# Editing a minibinder against a Paenibacillus DUF1854 protein

The target is a DUF1854 domain-containing protein from Paenibacillus.

Target sequence: MSKLVYLNRSKPVVRIFRSQAGSISMEIDHEVYSKISIVRCFPYTIPDKHISVKSESGAELYTIDCLSQLSEESRLVVEEALRERYMIPRITRIASIKKRGAYWSWSVDTDYGATRLMMMNLHETIRQITPARWIVTDQDGRRFEFSKNESLDAHSLKQWGSIKFQ

Starting binder: MSEPREFSEAEARELARDILFYIESVGDELPSPMRFMLDSFREQYGFESDEEALAYMEELLEAER

Structure prediction before any mutation:
Amino acid sequence: MSKLVYLNRSKPVVRIFRSQAGSISMEIDHEVYSKISIVRCFPYTIPDKHISVKSESGAELYTIDCLSQLSEESRLVVEEALRERYMIPRITRIASIKKRGAYWSWSVDTDYGATRLMMMNLHETIRQITPARWIVTDQDGRRFEFSKNESLDAHSLKQWGSIKFQ
Amino acid sequence: MSEPREFSEAEARELARDILFYIESVGDELPSPMRFMLDSFREQYGFESDEEALAYMEELLEAER
């Protein structure tokens, strides 16, 4: 038996759906697993690849190599579950960025409401994904998406420019 | 002396961030894709245990200052 099936790539038929109670289930090869969890393996580097599906007890059931492999219905459920688990709101406005002793305090508006981020080390908490997109992680582990090319006014860009990170 | 360039220093730090975050936030056994990457990391660097590799990963992130 091959360790990784390198010679014969077959993909089982997978359906991922919400139950009436709101938990997520997966049907694979005519078997249904209830109350599964969906977690990213590489949330910082390749957040949309290698998504792990785990049983209620935490056992690995399946790996989604990339979201495009799923039917549209299943993909929407997975994307919603990932948003809920990783809480990646988009920053739509930066009201202020200030240093408060050992911490940086960011007052921002997001598509999920206004909030304040507290971070100690910007180099460890701000990660560039593309030339124009960053993930900002506060000290509580909440992650926010920032896009320099879209949806930011001149004030927000000035606030962003006031910090010297590369 | 460097081996084939499977993990540059930057790539090692990126992997360290992903693995350490998963352990802190999820805390169960590593999924197969992460297990594969950690095993590859251990083989490249000659670590005999996960604990040794994880300690090095913590050092990589601390030295980033």

Nothing here was measured: every structure and outcome is a computed prediction.

Step 1. Problem: Does the binder edit Asp28→Pro damage the interface? Solution: No, predicted binding benefits, and this variant becomes the incumbent, the best design so far. Asp28, in a loop, forms a salt bridge with the target's Lys54. Proline gives that up, and the binder's Glu29 loses its backbone hydrogen bond to the same lysine, which the binder's Val26 now touches instead. Proline restricts the backbone, so a stiffer loop may outweigh the lost polar contacts.

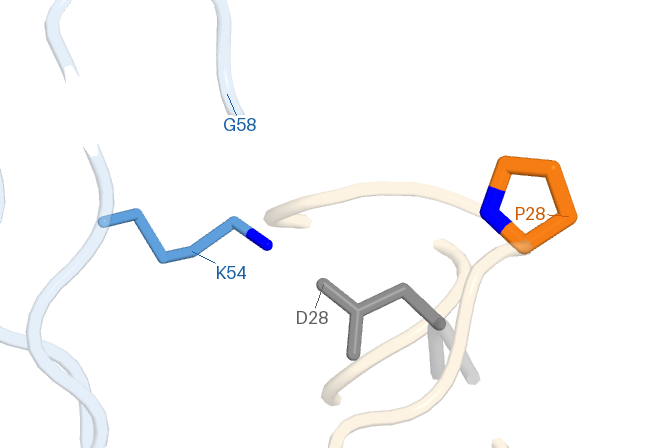
Asp28→Pro near the target's Lys54 and Gly58, with the old side chain gray, the new one orange and target residues blue. Throughout, dashed lines are the polar contacts of just the one model drawn; only those that persist from model to model count as bonds in the text.

Step 2. Problem: Does Glu14→Phe make the binder grip the target better? Solution: No, it is predicted to bind worse, and Glu14 stays. Both side chains rest against the target's Thr45 from the first helix. The ring finds no additional partner, and may be a poor match for that small polar residue.

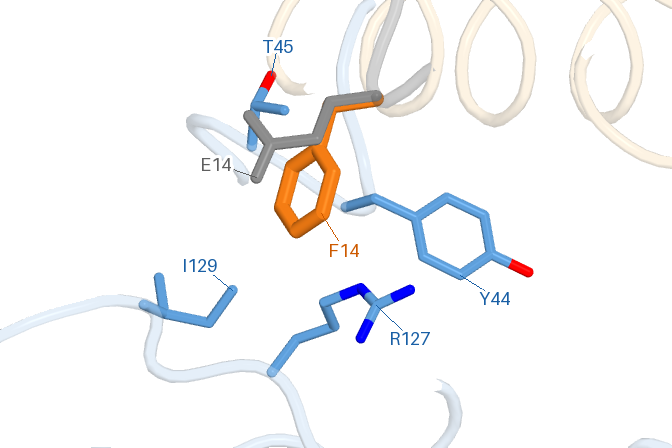
Glu14→Phe with the target's Tyr44, Thr45, Arg127 and Ile129.

Step 3. Problem: Do Ser25→Leu and Glu29→Asp reduce affinity? Solution: Yes, modelled affinity decreases, and neither edit is kept. Ser25, in the first helix, grazes the target's Arg85, and Glu29, in the loop, grazes its Lys54. Neither replacement holds a lasting contact. The binder also shifts, and its Phe21 leaves the target's Tyr86, though either edit could be responsible.

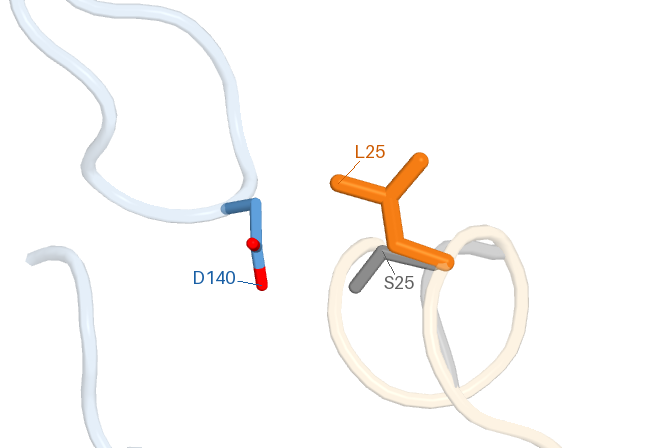
Ser25→Leu with the target's Asp140.

Step 4. Problem: Is the variant with Phe21→Met and Ser25→Gln worse at binding than the incumbent? Solution: No, it is predicted to be better, and both edits carry forward. Met21 keeps phenylalanine's contacts with the target's Pro43 and Tyr44 but lacks the one with Tyr86, which Gln25 now reaches. The binder's Asp18 gains a hydrogen bond to the backbone of the target's Thr45, and its Tyr22 settles against the target's Arg40 and Cys41. The binder's Pro31 and Met34 lose the target's Ser52 and Cys41, respectively. Together, the edits may seat the first helix more snugly.

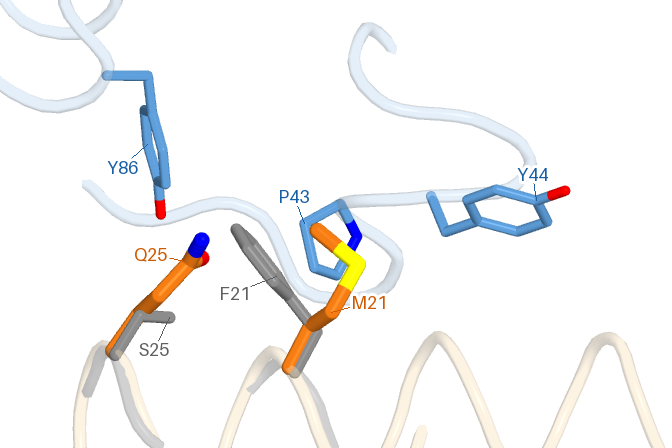
Phe21→Met and Ser25→Gln with the target's Pro43, Tyr44 and Tyr86.

Step 5. Problem: Does Met21→Gln strengthen binding? Solution: No, computed binding gets much weaker, so Met21 remains. Methionine lies against the target's Pro43 and Tyr44, whereas glutamine only skims Pro43. The binder's Tyr22 also loses the target's Arg40, although its Met34 regains Cys41. In this design, a polar amide seems a poor substitute for a nonpolar chain against those rings.

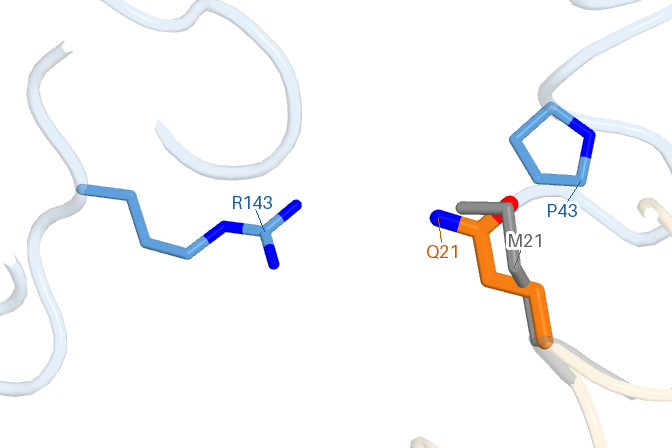
Met21→Gln with the target's Pro43 and Arg143.

Step 6. Problem: Do Met34→Ala and Met37→Lys make this a better binder? Solution: Yes, by prediction they do, and the variant is the new incumbent. Both positions lie in the second helix and touch the target's Phe42 before and after, so the contacts do not explain the gain. Alanine favors helices and lysine can lay its hydrocarbon stem along a ring, but neither edit can be credited alone.

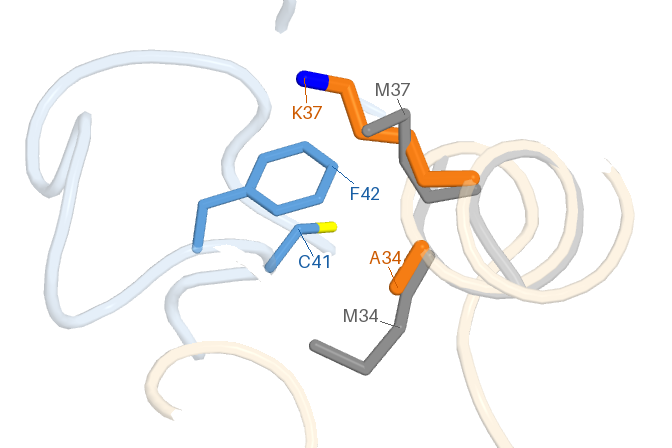
Met34→Ala and Met37→Lys with the target's Cys41 and Phe42.

Step 7. Problem: Do Pro31→Arg and Ala34→Phe harm the interface? Solution: Yes, predicted binding suffers badly, and both are dropped. In the incumbent, the loop residue Pro31 meets the target's Cys41, and Ala34 meets its Phe42. The variant cannot be placed reliably, so its contacts are unknown. Two much larger side chains may crowd this patch.

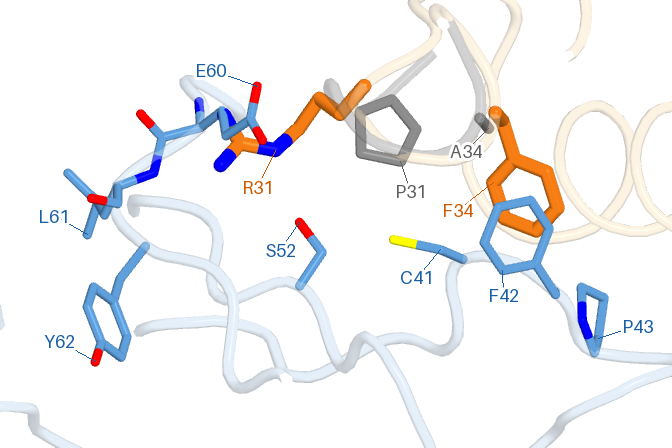
Pro31→Arg and Ala34→Phe, overlaid on the earlier pose near the target's Cys41, Phe42 and Pro43.

Step 8. Problem: Do Gln25→Leu and Pro31→Ile help the binder hold on? Solution: No, it is expected to bind far worse, and the incumbent stands. Gln25 by now only brushes the target's Pro43, Arg85 and Tyr86. Leu25 leans on Tyr86, and its backbone hydrogen-bonds to Arg85. Ile31 adds the target's Ser52, Lys54 and Glu60 to proline's contact with Cys41. These richer contacts do not explain the loss, though removing proline may loosen the loop.

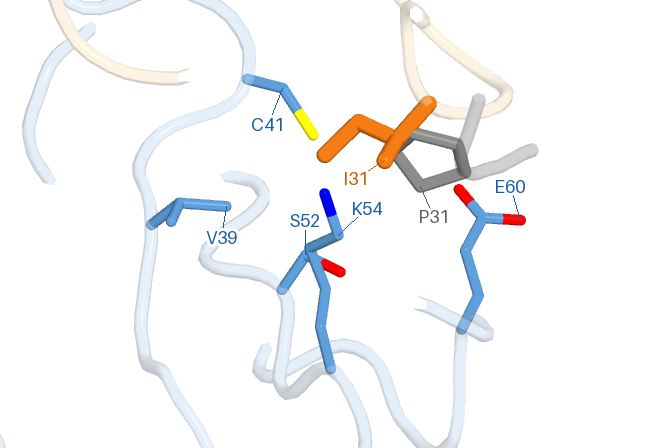
Pro31→Ile with the target's Val39, Cys41, Ser52, Lys54 and Glu60.

Step 9. Problem: Do Glu14→Ser and Tyr22→Trp lower affinity? Solution: Yes, predicted affinity falls sharply, and neither is kept. Position 14 moves from the target's Thr45 to Tyr44. Trp22 keeps tyrosine's contacts with the target's Val39, Arg40 and Cys41 and extends to Ser52 and Lys54. Meanwhile, the binder's Met21 loses the target's Tyr44, and its Val26 loses Val39. The larger ring may displace its neighbors, but serine could share the blame.

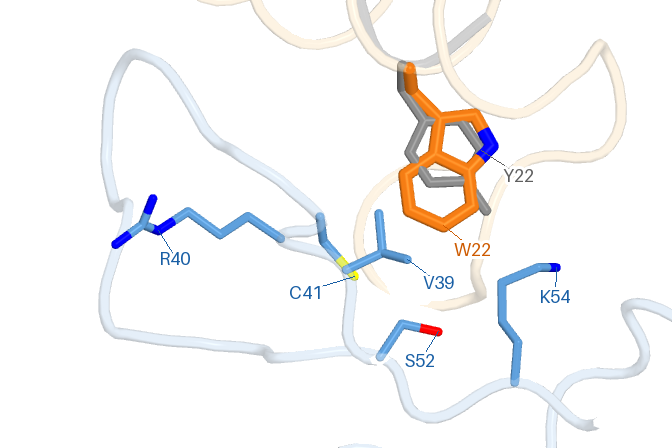
Tyr22→Trp with the target's Val39, Arg40, Cys41, Ser52 and Lys54.

Step 10. Problem: Is the variant with Asp18→Glu and Val26→Ile a poorer binder than the incumbent? Solution: Yes, far poorer in the model, and it is set aside. Asp18, in the first helix, touches the target's Phe42 and hydrogen-bonds to the backbone of Tyr44 and Thr45 and to Thr45's side chain. Val26 rests against the target's Val39 and Lys54. Each edit adds just one carbon, yet no dependable pose emerges. Glutamate keeps the charge but may overshoot those hydrogen bonds.

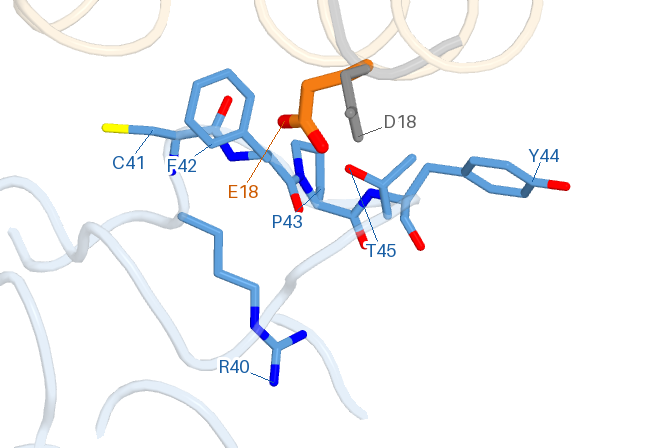
Asp18→Glu, overlaid on the earlier pose beside the target's Phe42, Tyr44 and Thr45.

Step 11. Problem: Do Asp18→Val and Pro33→Ser tighten binding? Solution: No, computed binding gets much weaker, and both are discarded. The binder's placement becomes uncertain. Valine's side chain cannot make aspartate's hydrogen bonds, while serine replaces a ring in the second helix that nestles against the target's Cys41, Phe42 and His50. Either loss could matter.

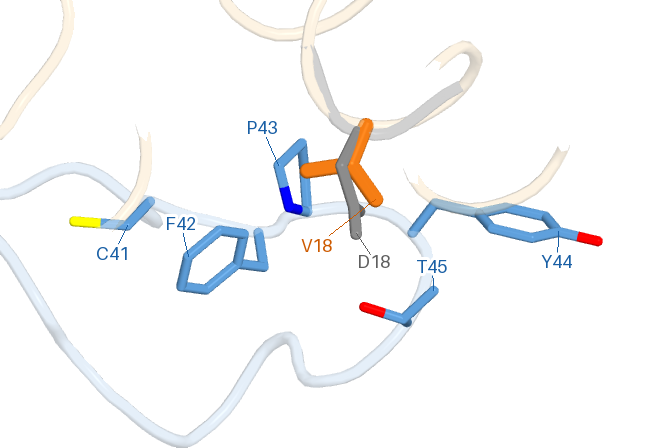
Asp18→Val, overlaid on the earlier pose beside the target's Cys41, Phe42, Pro43, Tyr44 and Thr45.

Step 12. Problem: Do Glu14→His and Met21→Tyr make this a better binder? Solution: No, a worse one by prediction, so the incumbent stays. His14 touches the target's Thr45 as glutamate does. Tyr21 retains the target's Pro43 but loses Tyr44, perhaps because a rigid ring adapts less readily than methionine. The two effects cannot be separated.

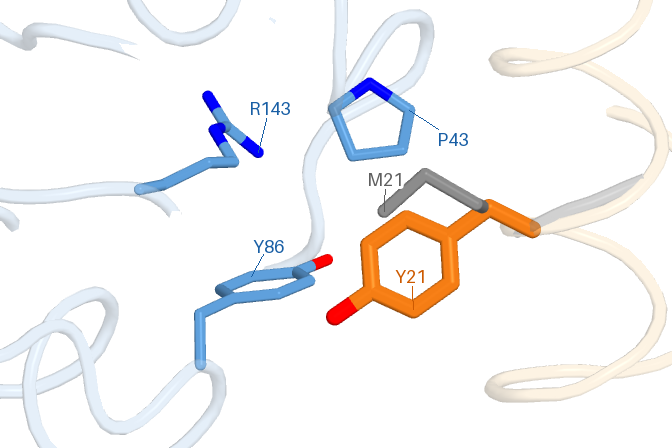
Met21→Tyr with the target's Pro43, Tyr86 and Arg143.

Step 13. Problem: Do Val26→Tyr and Lys37→Tyr damage the interface? Solution: Yes, modelled binding suffers greatly, and neither carries forward. Tyr37 still meets the target's Phe42, but Tyr26 abandons valine's partners, Val39 and Lys54, for the target's Arg85 and Tyr86. The binder's Tyr22 also loses the target's Cys41. Tyrosine may be too large for the space valine fills.

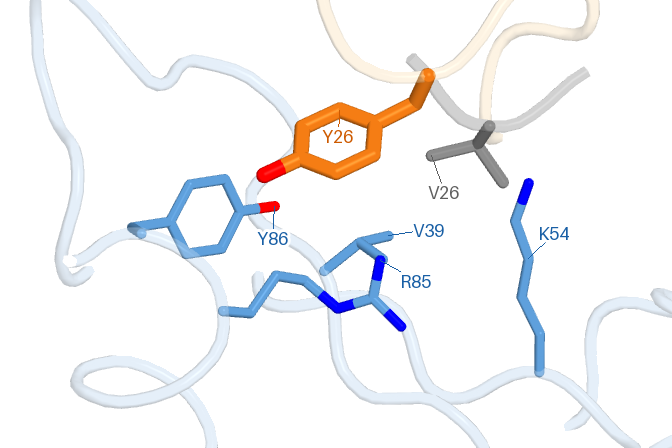
Val26→Tyr with the target's Val39, Lys54, Arg85 and Tyr86.

Step 14. Problem: Do Glu14→Asp and Glu48→Asp improve the binder's hold? Solution: No, predicted binding stays about the same, and the incumbent is retained. The shorter Asp14 keeps both the negative charge and the contact with the target's Thr45. Position 48, in a loop, makes no persistent target contact with either side chain.

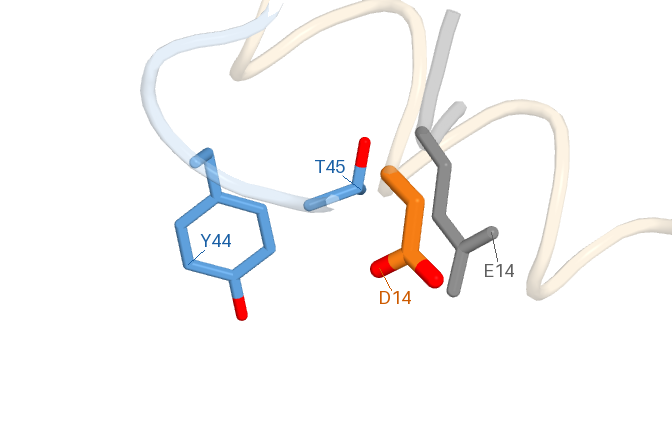
Glu14→Asp with the target's Tyr44 and Thr45.

Step 15. Problem: Does Lys37→Arg reduce affinity? Solution: No, computed affinity seems steady, and Lys37 stays. Arginine lies against the target's Phe42 just as lysine does. Both are long and positively charged, which probably makes them interchangeable beside this ring.

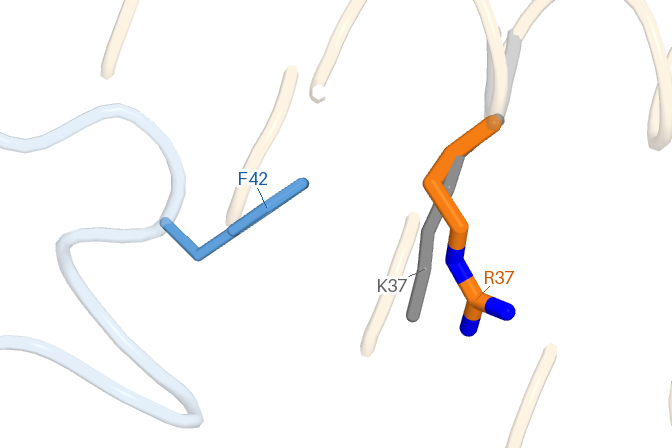
Lys37→Arg with the target's Phe42.

Step 16. Problem: Is Met21→Gln, now made alongside Ala34 and Lys37, worse for binding than the incumbent? Solution: No, the two are comparable in the model, and Met21 is retained. Glutamine only grazes the target's Pro43 and Tyr44, where methionine sits firmly. The same edit was very costly in step 5, so the need for a nonpolar residue here seems to depend on the rest of the binder. The contacts do not show why.

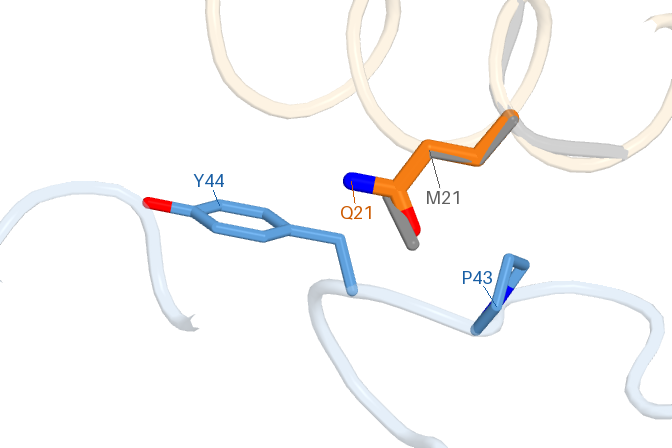
Met21→Gln with the target's Pro43 and Tyr44.

Step 17. Problem: Do Ser32→Met and Pro33→Ala strengthen binding? Solution: No, expected binding is about level, and neither is adopted. At the start of the second helix, Met32 loses serine's side-chain hydrogen bond to the target's Glu60 but keeps the backbone one. Ala33 holds the target's Cys41 and Phe42 while releasing His50. The lost contacts appear dispensable, at least in this pairing.

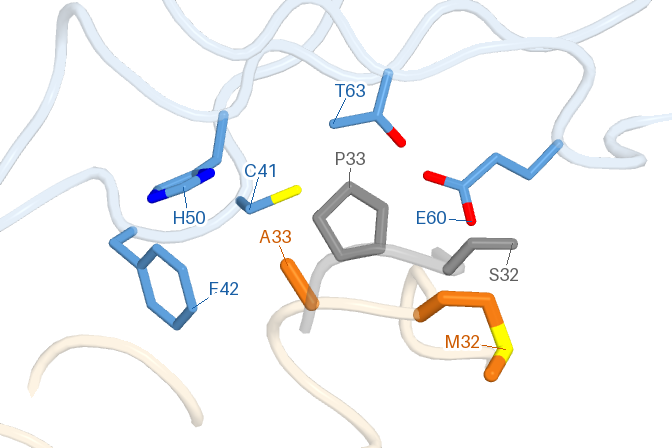
Ser32→Met and Pro33→Ala with the target's Cys41, Phe42, His50, Glu60 and Thr63.

Step 18. Problem: Do Asp18→Trp and Ala34→Gly make this a better binder? Solution: No, a much worse one by prediction, and both are dropped. The model finds no trustworthy placement. Tryptophan puts a bulky ring where aspartate bonds to the target's Tyr44 and Thr45. Glycine removes the methyl group that meets the target's Phe42 and may weaken the second helix.

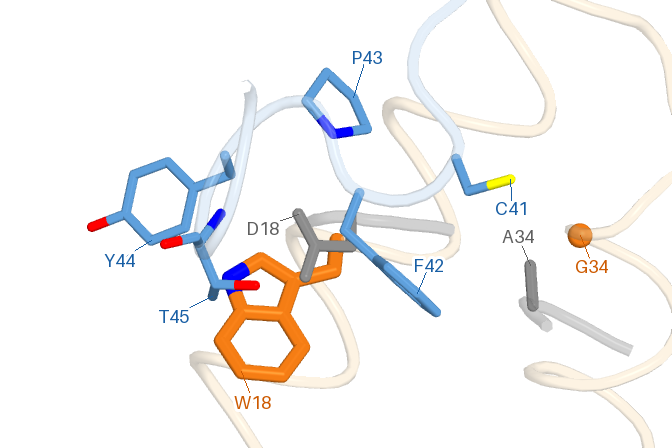
Asp18→Trp and Ala34→Gly, overlaid on the earlier pose near the target's Phe42, Tyr44 and Thr45.

Step 19. Problem: Do Asp18→Asn and Tyr22→Arg hurt the interface? Solution: Yes, predicted binding suffers severely, and the incumbent stands. The pose is again unreliable. Asparagine matches aspartate's size but lacks its charge and swaps a hydrogen-bond acceptor for a donor. Arginine replaces the ring lying against the target's Val39, Arg40 and Cys41, and might be repelled by Arg40.

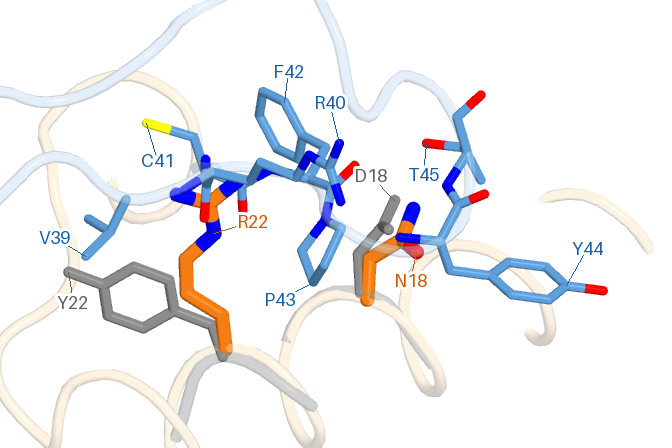
Asp18→Asn and Tyr22→Arg, overlaid on the earlier pose along the target's Val39 through Thr45.

The best design overall comes from step 6 and carries Phe21→Met, Ser25→Gln, Asp28→Pro, Met34→Ala and Met37→Lys. It is predicted to bind far better than the starting design, with a confidently modelled interface.

Final binder: MSEPREFSEAEARELARDILMYIEQVGPELPSPARFKLDSFREQYGFESDEEALAYMEELLEAER

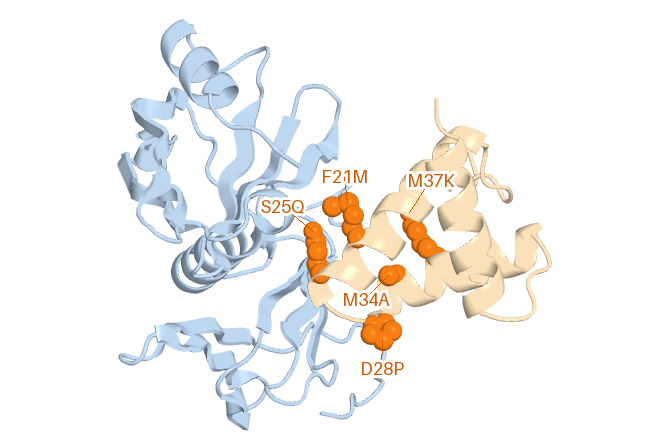
The final complex, with the target pale blue, the binder pale orange and side chains that differ from the start as orange spheres.

So what does this target want? The predictions favor a binder that covers its stretch from Val39 to Thr45. At the center, they favor the binder's Asp18, a short, charged hydrogen-bond acceptor for the target's Tyr44 and Thr45. Every variant replacing it loses a reliable pose, although each also carries a second edit. Around it, the binder's Arg17 hydrogen-bonds to the target's Tyr44, and an acidic residue at position 14 suits Thr45. The flexible Met21, aromatic Tyr22 and compact Val26 complete the first helix's contacts.

Further along the binder, the predictions favor prolines at loop positions 28 and 31, a backbone hydrogen bond from position 32 to the target's Glu60, and small residues at 33 and 34 with lysine or arginine at 37 around the target's Phe42. They disfavor phenylalanine at 14 and, on the evidence of paired edits, extra bulk at 22, 26 and 31, even when it adds contacts.